# Binder substitutions against a Plasmodiidae Roadblock/LC7 protein

The target was a putative Roadblock/LC7 domain-containing protein from Plasmodiidae.

Target sequence: MAGSSSEISESLNGWMNNNSSIVSYVLINADGIPLKYNEDVTYEHAVKQASLFSDLLTKTKKCVKELLPQENEFISNLRIRTKKETEYILCNHGDYSLITHQNCKDMQHKKKKIKT

Starting binder: MKSLLEQAKESYGFDLDNLPDKVIFDDRSPSLSKDFKRILRRFKKDIQKTFGPEEKSFDVYIQLLNEETGKIKTVIIYLYDENDEN

This is the structural model for those sequences.
């Protein structure tokens, strides 16, 4: 039963609720189609992120294989970190990828986010 | 092995200075293709327009999993702006 998009989205909502540094998530399939995203994300925003990250992942796979040709190595995680310590992280597993947007500078080491 | 959720949680708050097995490049490395650099800069532009103030640089971290051994290697690419020092 593990690994379904429904099950992971429930866990992600819980994770976001407990961790205010996580701004948004978008779950996408192998074709780059958004399957689930948090309620603050519009459909158009989810599609844009899915398209950009799917393209980035595909191009990165090719470029990394040329740069470091190693057999049986696959991208499991791709992270973009800005100077403001905002991060976009793509986790890749099987036919699914998860894009999270984190504000690591504003993680509030002691802050406990209270949901309304 | 690891579920997608477990991978996401492990990535959250990750200490980038303590990544195992690092291979480091920058945007002047001849090993990086022009296409790769262009893709990353396009992505940087889209991120800056959508979510934050303009940044002069950003870094890319790529974790590679060896499915046979379970070892993880991290490729780090520093993408500096035209005016950044090396």
């Amino acid at each position: 039963m593990a690994g379904s998009s429904s099950e992971i989205s429930e866990s992600l909502n819980g994770w976001m609720n407990n961790n205010s540094s996580i701004v948004s998530y978008v779950l996408i399939n192998a074709d780059g189609i958004p399957l689930k995203y948090n309620e603050d994300v519009t459909y158009e925003h989810a599609v844009k992120q899915a398209s950009l990250f799917s393209d980035l992942l595909t191009k990165t796979k090719k470029c990394v294989k040329e740069l470091l040709p190693q057999e049986n190595e696959f991208i499991s995680n791709l992270r973009i970190r800005t100077k403001k310590e905002t991060e976009y992280i793509l986790c890749n597993h099987g036919d699914y990828s998860l894009i999270t947007h984190q504000n690591c500078k504003d993680m509030q080491h002691k802050k406990k986010k209270i949901k309304t | 092995m690891k579920s997608l959720l477990e991978q996401a949680k492990e990535s959250y708050g990750f200490d980038l200075d303590n990544l195992p097995d690092k291979v480091i490049f920058d945007d002047r490395s001849p090993s990086l293709s022009k296409d790769f650099k262009r893709i990353l800069r396009r992505f940087k532009k889209d991120i800056q327009k959508t979510f934050g103030p303009e940044e002069k640089s950003f870094d890319v971290y790529i974790q590679l999993l060896n499915e046979e051994t379970g070892k993880i290697k991290t490729v780090i690419i520093y993408l500096y702006d035209e005016n950044d020092e090396n």

All structures and binding effects here were computed rather than measured, and may be mistaken.

## 1. L5→I

L5→I, in the binder's first helix, scored about the same as the starting design. Leucine lay against target L12, and isoleucine kept that contact while also reaching target I8. Binder K2 lost a backbone hydrogen bond to target H93. The site seemed to accept either hydrophobic shape, and the starting design remained the current lead.

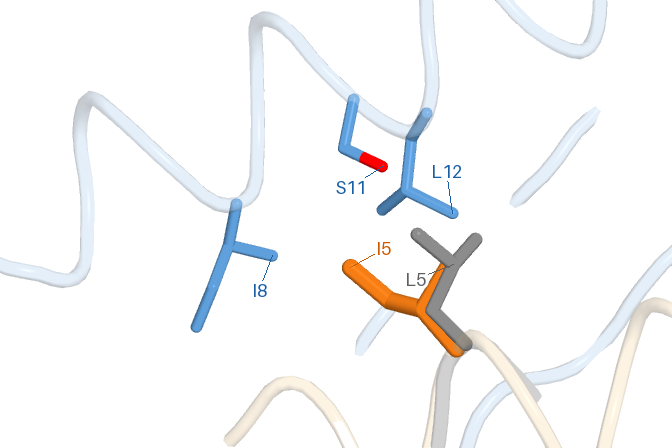
L5→I near target I8, S11 and L12, with the old side chain gray, the new one orange and target residues blue. The close-ups each come from a single predicted structure, whose polar contacts are dashed; the text counts only contacts that most of the models share.

## 2. F51→Y + Q63→E

F51→Y + Q63→E was expected neither to help nor to hurt, and was set aside. In the second helix, F51 touched target H45, Q49 and Y88, whereas tyrosine touched only Y88. On the second strand, glutamate preserved glutamine's backbone hydrogen bonds with target S76 and N77, bonds that need no particular side chain.

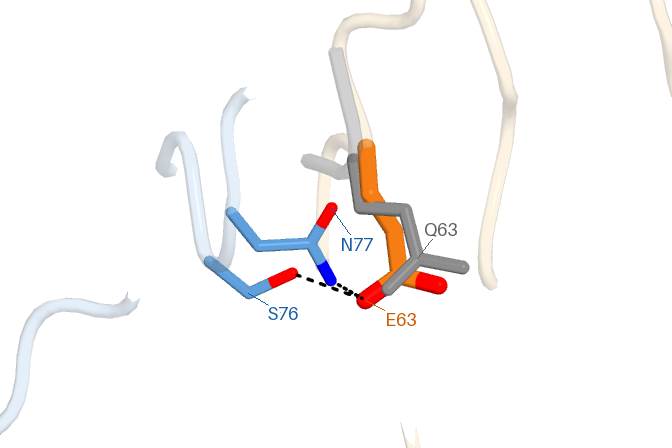
Q63→E beside target S76 and N77.

## 3. A8→Q

A8→Q left the score essentially unchanged and was not kept. Alanine, in the first helix, contacted only target W15. The longer glutamine also reached target I89, C91, L98 and T100 and formed new hydrogen bonds, while binder S11 lost its bond to target N77. The cost of burying a polar amide may have offset the added contacts.

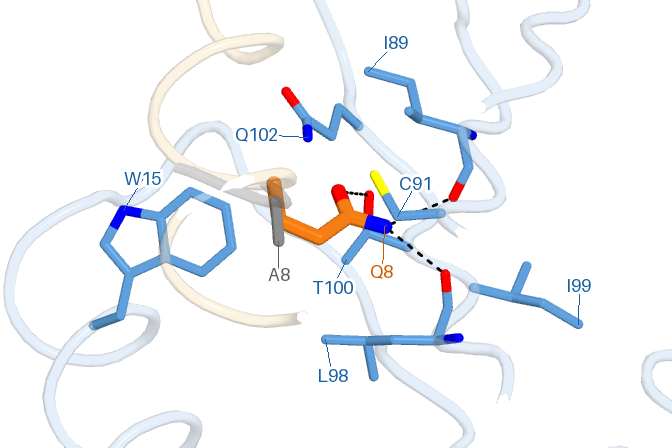
A8→Q among target W15, I89, C91, L98 and T100.

## 4. E67→D

E67→D was inferior by the score and was discarded. In a binder loop, E67 had paired its backbone with target N72 and rested against target F74. Aspartate held no lasting contact, and the binder shifted, taking its F43 away from target L52 and F53. Despite having the same charge, aspartate may have favored a different loop conformation.

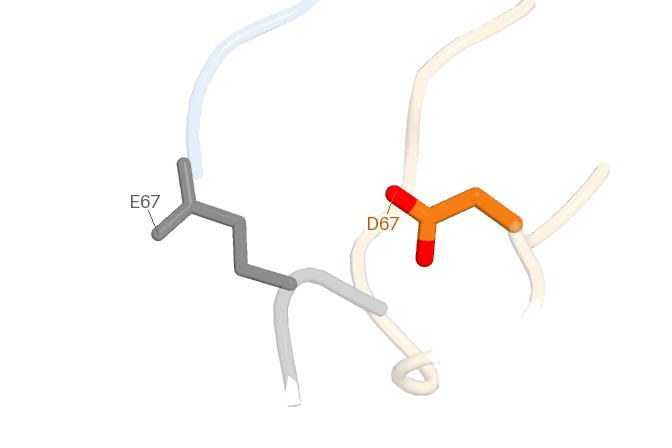
E67→D, with the old binder laid onto the new pose.

## 5. L5→F + E67→A

The candidate with L5→F + E67→A was roughly level with the current lead and did not replace it. Phenylalanine extended the contact with target L12 to S11 and W15. Alanine retained both the backbone pairing with target N72 and the contact with F74. This suggested that aspartate's earlier penalty came from loop geometry, since glutamate's length and charge appeared dispensable.

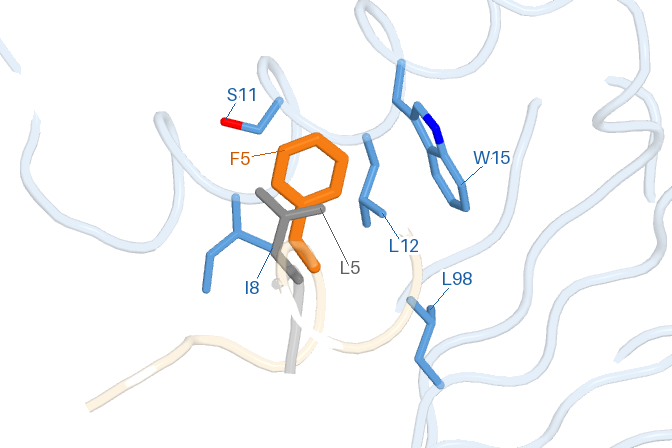
L5→F near target I8, S11, L12, W15 and L98.

## 6. Y12→K + L64→F

Y12→K + L64→F was superior by the score and became the current lead. In the first helix, tyrosine had covered a broad patch including target W15, I22, Q102 and M107, with a hydrogen bond to S21. Lysine engaged only target N19, to which it hydrogen-bonded. On the second strand, phenylalanine kept leucine's contacts with target V64 and I75 and added E71, N72 and E73.

The binder also moved, bringing its M1 against target I8 and Y96. The larger ring may have filled its site better, but neither substitution was tested alone, so neither could be given the credit.

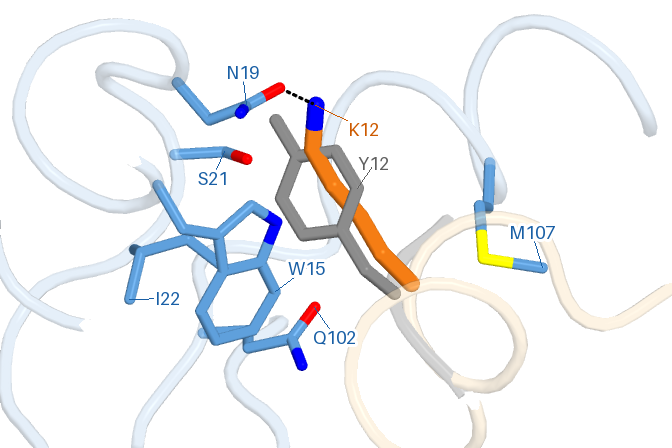
Y12→K near target W15, N19, S21, I22, Q102 and M107.

## 7. F14→Q

F14→Q was expected to hurt binding and was dropped. The phenylalanine, in the loop after the first helix, had lain against target R79, and glutamine hydrogen-bonded to it instead. Binder M1 also left target I8 and Y96. An aromatic face may have suited this arginine better than a hydrogen bond competing with water.

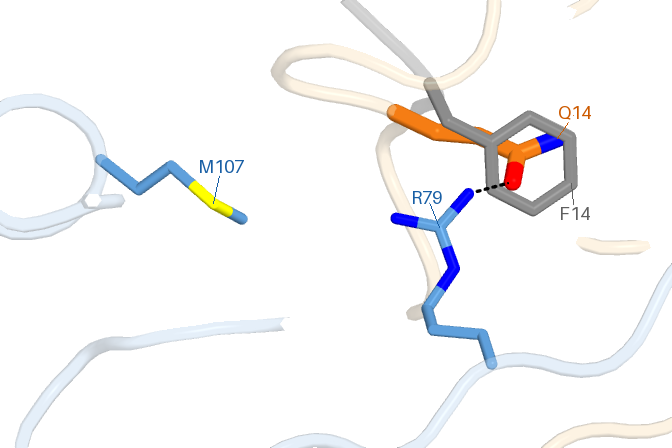
F14→Q beside target R79 and M107.

## 8. K12→G

By the score, K12→G was far inferior, so lysine stayed. Glycine lost the hydrogen bond and packing with target N19 and only grazed Q102 and M107. The binder shifted, separating its S3 from target H93 and its F25 from target L68. Glycine's flexibility probably weakened the first helix, compounding the loss of the side chain.

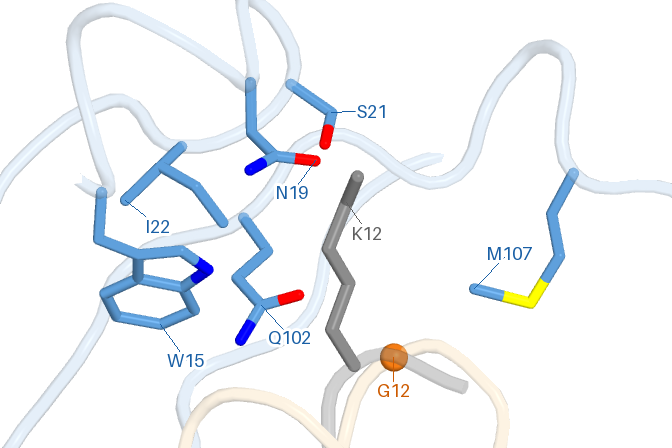
K12→G near target W15, N19, Q102 and M107.

## 9. L65→R

L65→R made no clear difference to the score and was not adopted. Leucine, on the second strand, had packed against target F74 and paired with its backbone. Arginine merely brushed target E73, F74 and S76. Gains elsewhere, including binder L5 against target W15, may have compensated.

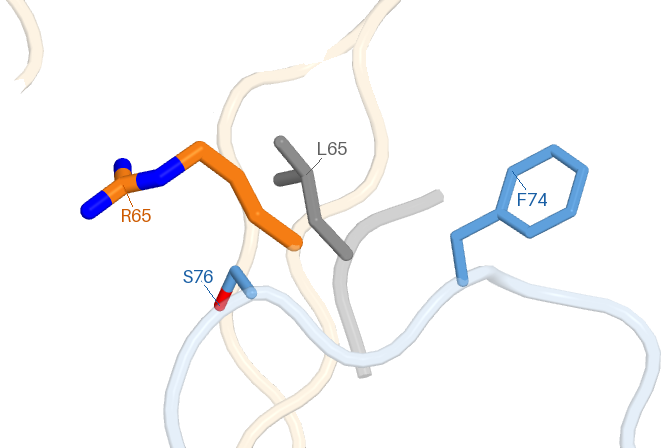
L65→R beside target F74 and S76.

## 10. F51→I

F51→I was expected to help and was carried forward. In the current lead, phenylalanine had touched target F53, I80 and Y88. Isoleucine gave up F53 but kept the others. Along the same helix, binder I39 gained target C63, and binder I47 traded target L56 for I80. A smaller aliphatic side chain may have let the helix settle better than either aromatic ring had.

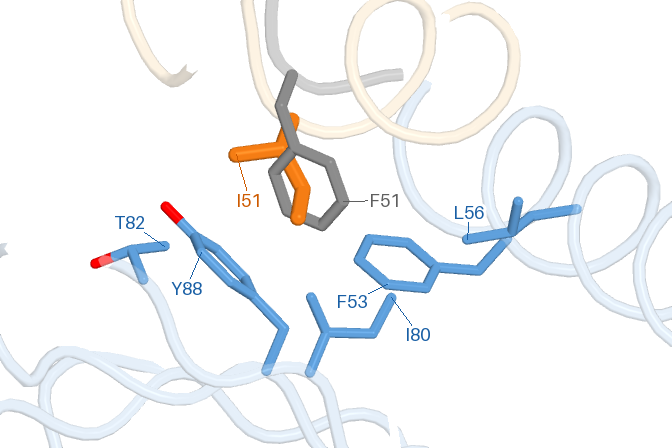
F51→I among target F53, L56, I80, T82 and Y88.

## 11. E10→S + E54→I

With E10→S + E54→I, the score stayed about where it was, and both glutamates were retained. Position 10 in the first helix made only glancing contact around target R79 before and after, as did loop position 54 with target K84. Both were probably too peripheral for the loss of charge to matter.

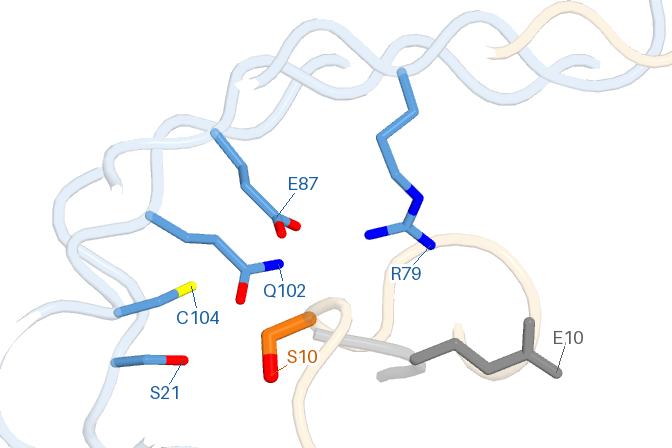
E10→S near target S21, R79, E87, Q102 and C104, with the old binder laid onto the new pose.

## 12. D59→L

D59→L was predicted to be neutral and was not kept. Aspartate and leucine both joined the second strand to target R81 through backbone hydrogen bonding. That reliance on the main chain likely explained why a charged side chain could give way to a hydrophobic one.

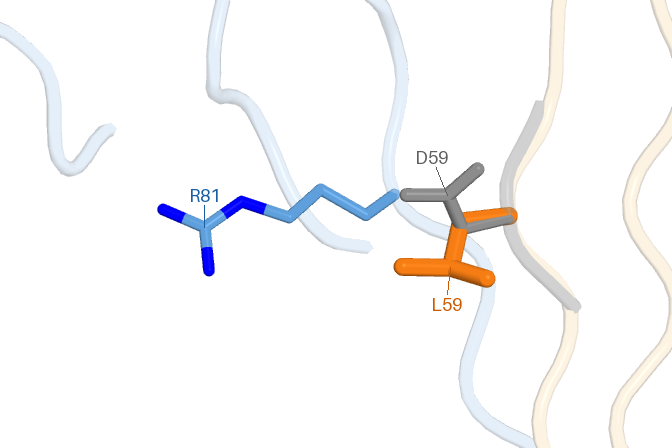
D59→L beside target R81.

## 13. F25→K

The score rated F25→K inferior to the current lead, which stood. From the first strand, phenylalanine had rested on target L67 and L68, whereas lysine found no stable partner on the target. These leucines offered nothing to balance a charge, and losing their hydrophobic cover was the likely cost.

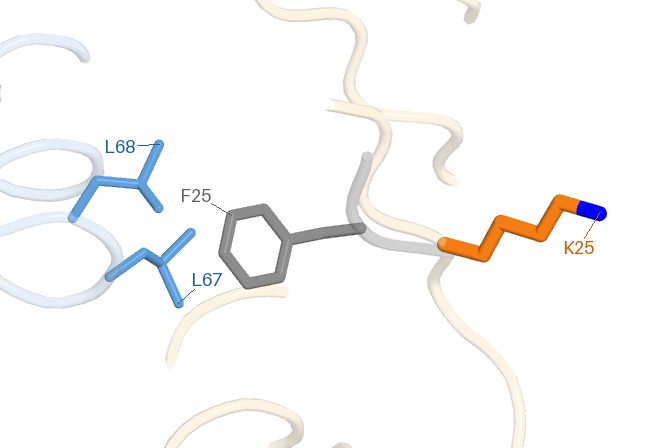
F25→K beside target L67 and L68.

## 14. I51→V

I51→V roughly tied with the current lead, so isoleucine stayed. The shorter valine still met target Y88 but no longer reached I80, which also lost its contact with binder V60. The result fitted a preference for a compact aliphatic residue here, with some latitude in length.

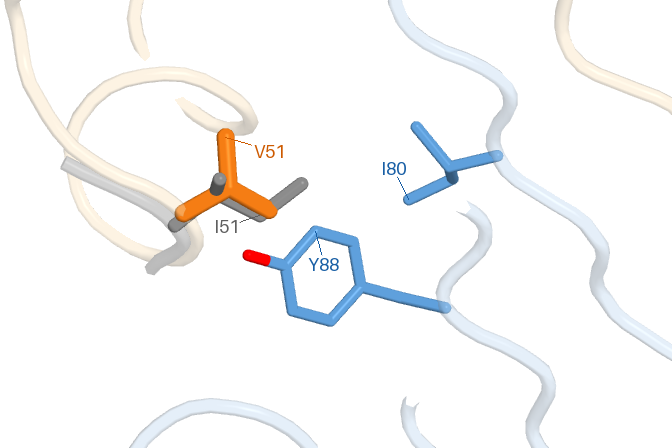
I51→V beside target I80 and Y88.

## 15. S11→V

S11→V gave a candidate superior by the score, which became the current lead. Serine, in the first helix, had only skimmed target R79 and E87. Valine nestled against target N77, I89 and C91 and made a backbone hydrogen bond to R79. Binder Q7 gained a bond to the backbone of target S76, while binder Q63 lost one to that residue. Valine's methyl groups plausibly suited the nonpolar surface of target I89 and C91 better than a hydroxyl did.

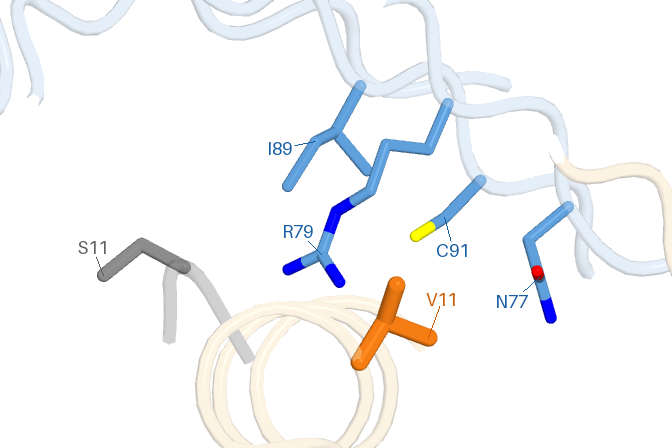
S11→V near target N77, R79, I89 and C91, with the old binder laid onto the new pose.

## 16. Y61→R

Y61→R was expected to hurt and was rejected. Tyrosine, on the second strand, had lain against target R79 and R81. Arginine kept the backbone pairing with R79 but lost that packing and placed a positive charge beside it. Repulsion and lost packing probably outweighed a new salt bridge between binder D59 and target R79.

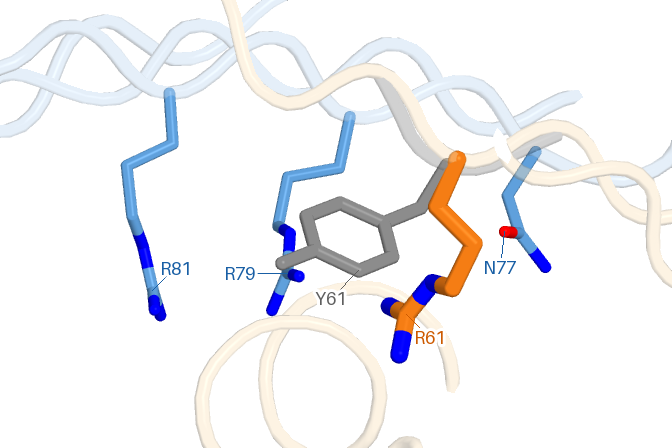
Y61→R beside target N77, R79 and R81.

## 17. F36→K

F36→K came out inferior by the score, so phenylalanine remained. Both side chains reached target L67 from the second helix, so the local contacts alone did not explain the result. Lysine may have been a poorer partner for leucine. Farther away, binder M1 lost target Y96, and binder K12 lost its packing against target W15 and N19.

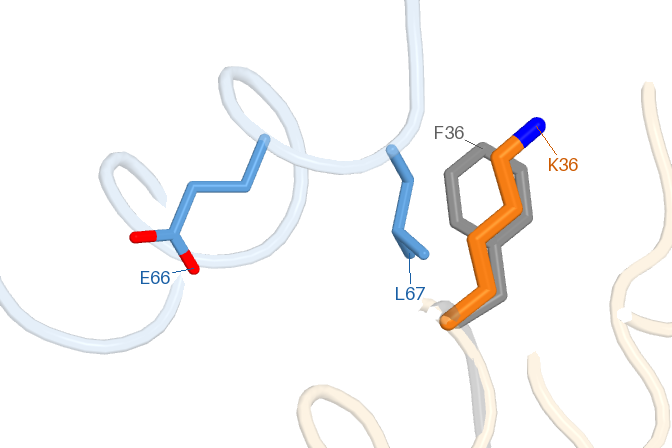
F36→K beside target E66 and L67.

## 18. F36→K + L65→I

Together, F36→K + L65→I were expected to hurt, and neither was kept. Lysine again took phenylalanine's place against target L67. Isoleucine touched target S76 but lacked leucine's backbone pairing with target F74. Since F36→K was unfavorable alone, it could have accounted for the decline, and L65→I did not rescue it.

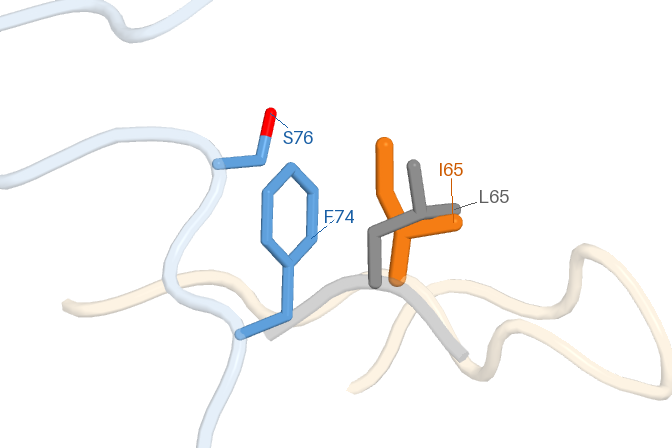
L65→I beside target F74 and S76.

## The final design and what the target favors

The best design was candidate 15, carrying S11→V + Y12→K + F51→I + L64→F. It was far superior to the starting binder by the score, and its interface was predicted with confidence.

Final binder: MKSLLEQAKEVKGFDLDNLPDKVIFDDRSPSLSKDFKRILRRFKKDIQKTIGPEEKSFDVYIQFLNEETGKIKTVIIYLYDENDEN

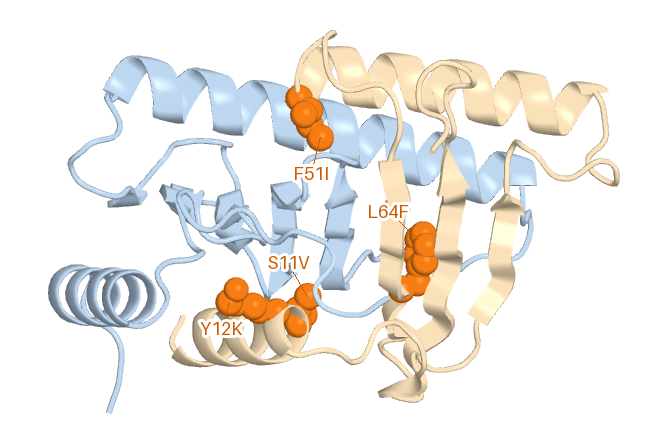
The final complex, with the target pale blue, the binder pale orange and side chains that differ from the start as orange spheres.

The predictions favored a binder whose second strand paired with the target's backbone, through binder positions 59, 61, 63 and 65 and target R81, R79, N77, S76 and F74. Side chains at 59, 63 and 65 tolerated change, but position 61 did better with an aromatic ring than with a positive charge beside the target's arginines.

In the first helix, binder L4 lay against the target's strands around C91 and Y96, and position 5 accepted several hydrophobic residues. The models preferred a small hydrophobic valine at 11, lysine over glycine at 12, and phenylalanine at nearby loop position 14. Elsewhere they favored phenylalanines at binder 25 and 36 over the patch formed by target L67 and L68, and a compact aliphatic residue at 51 against target Y88. Phenylalanine at binder 64, against target V64 and I75, was supported only in combination with lysine at 12.

The changes to avoid, by these predictions, were lysine facing the target's leucine patch, arginine at 61, glutamine at 14, glycine at 12 and aspartate at 67. Added contacts alone did not ensure a better predicted binder.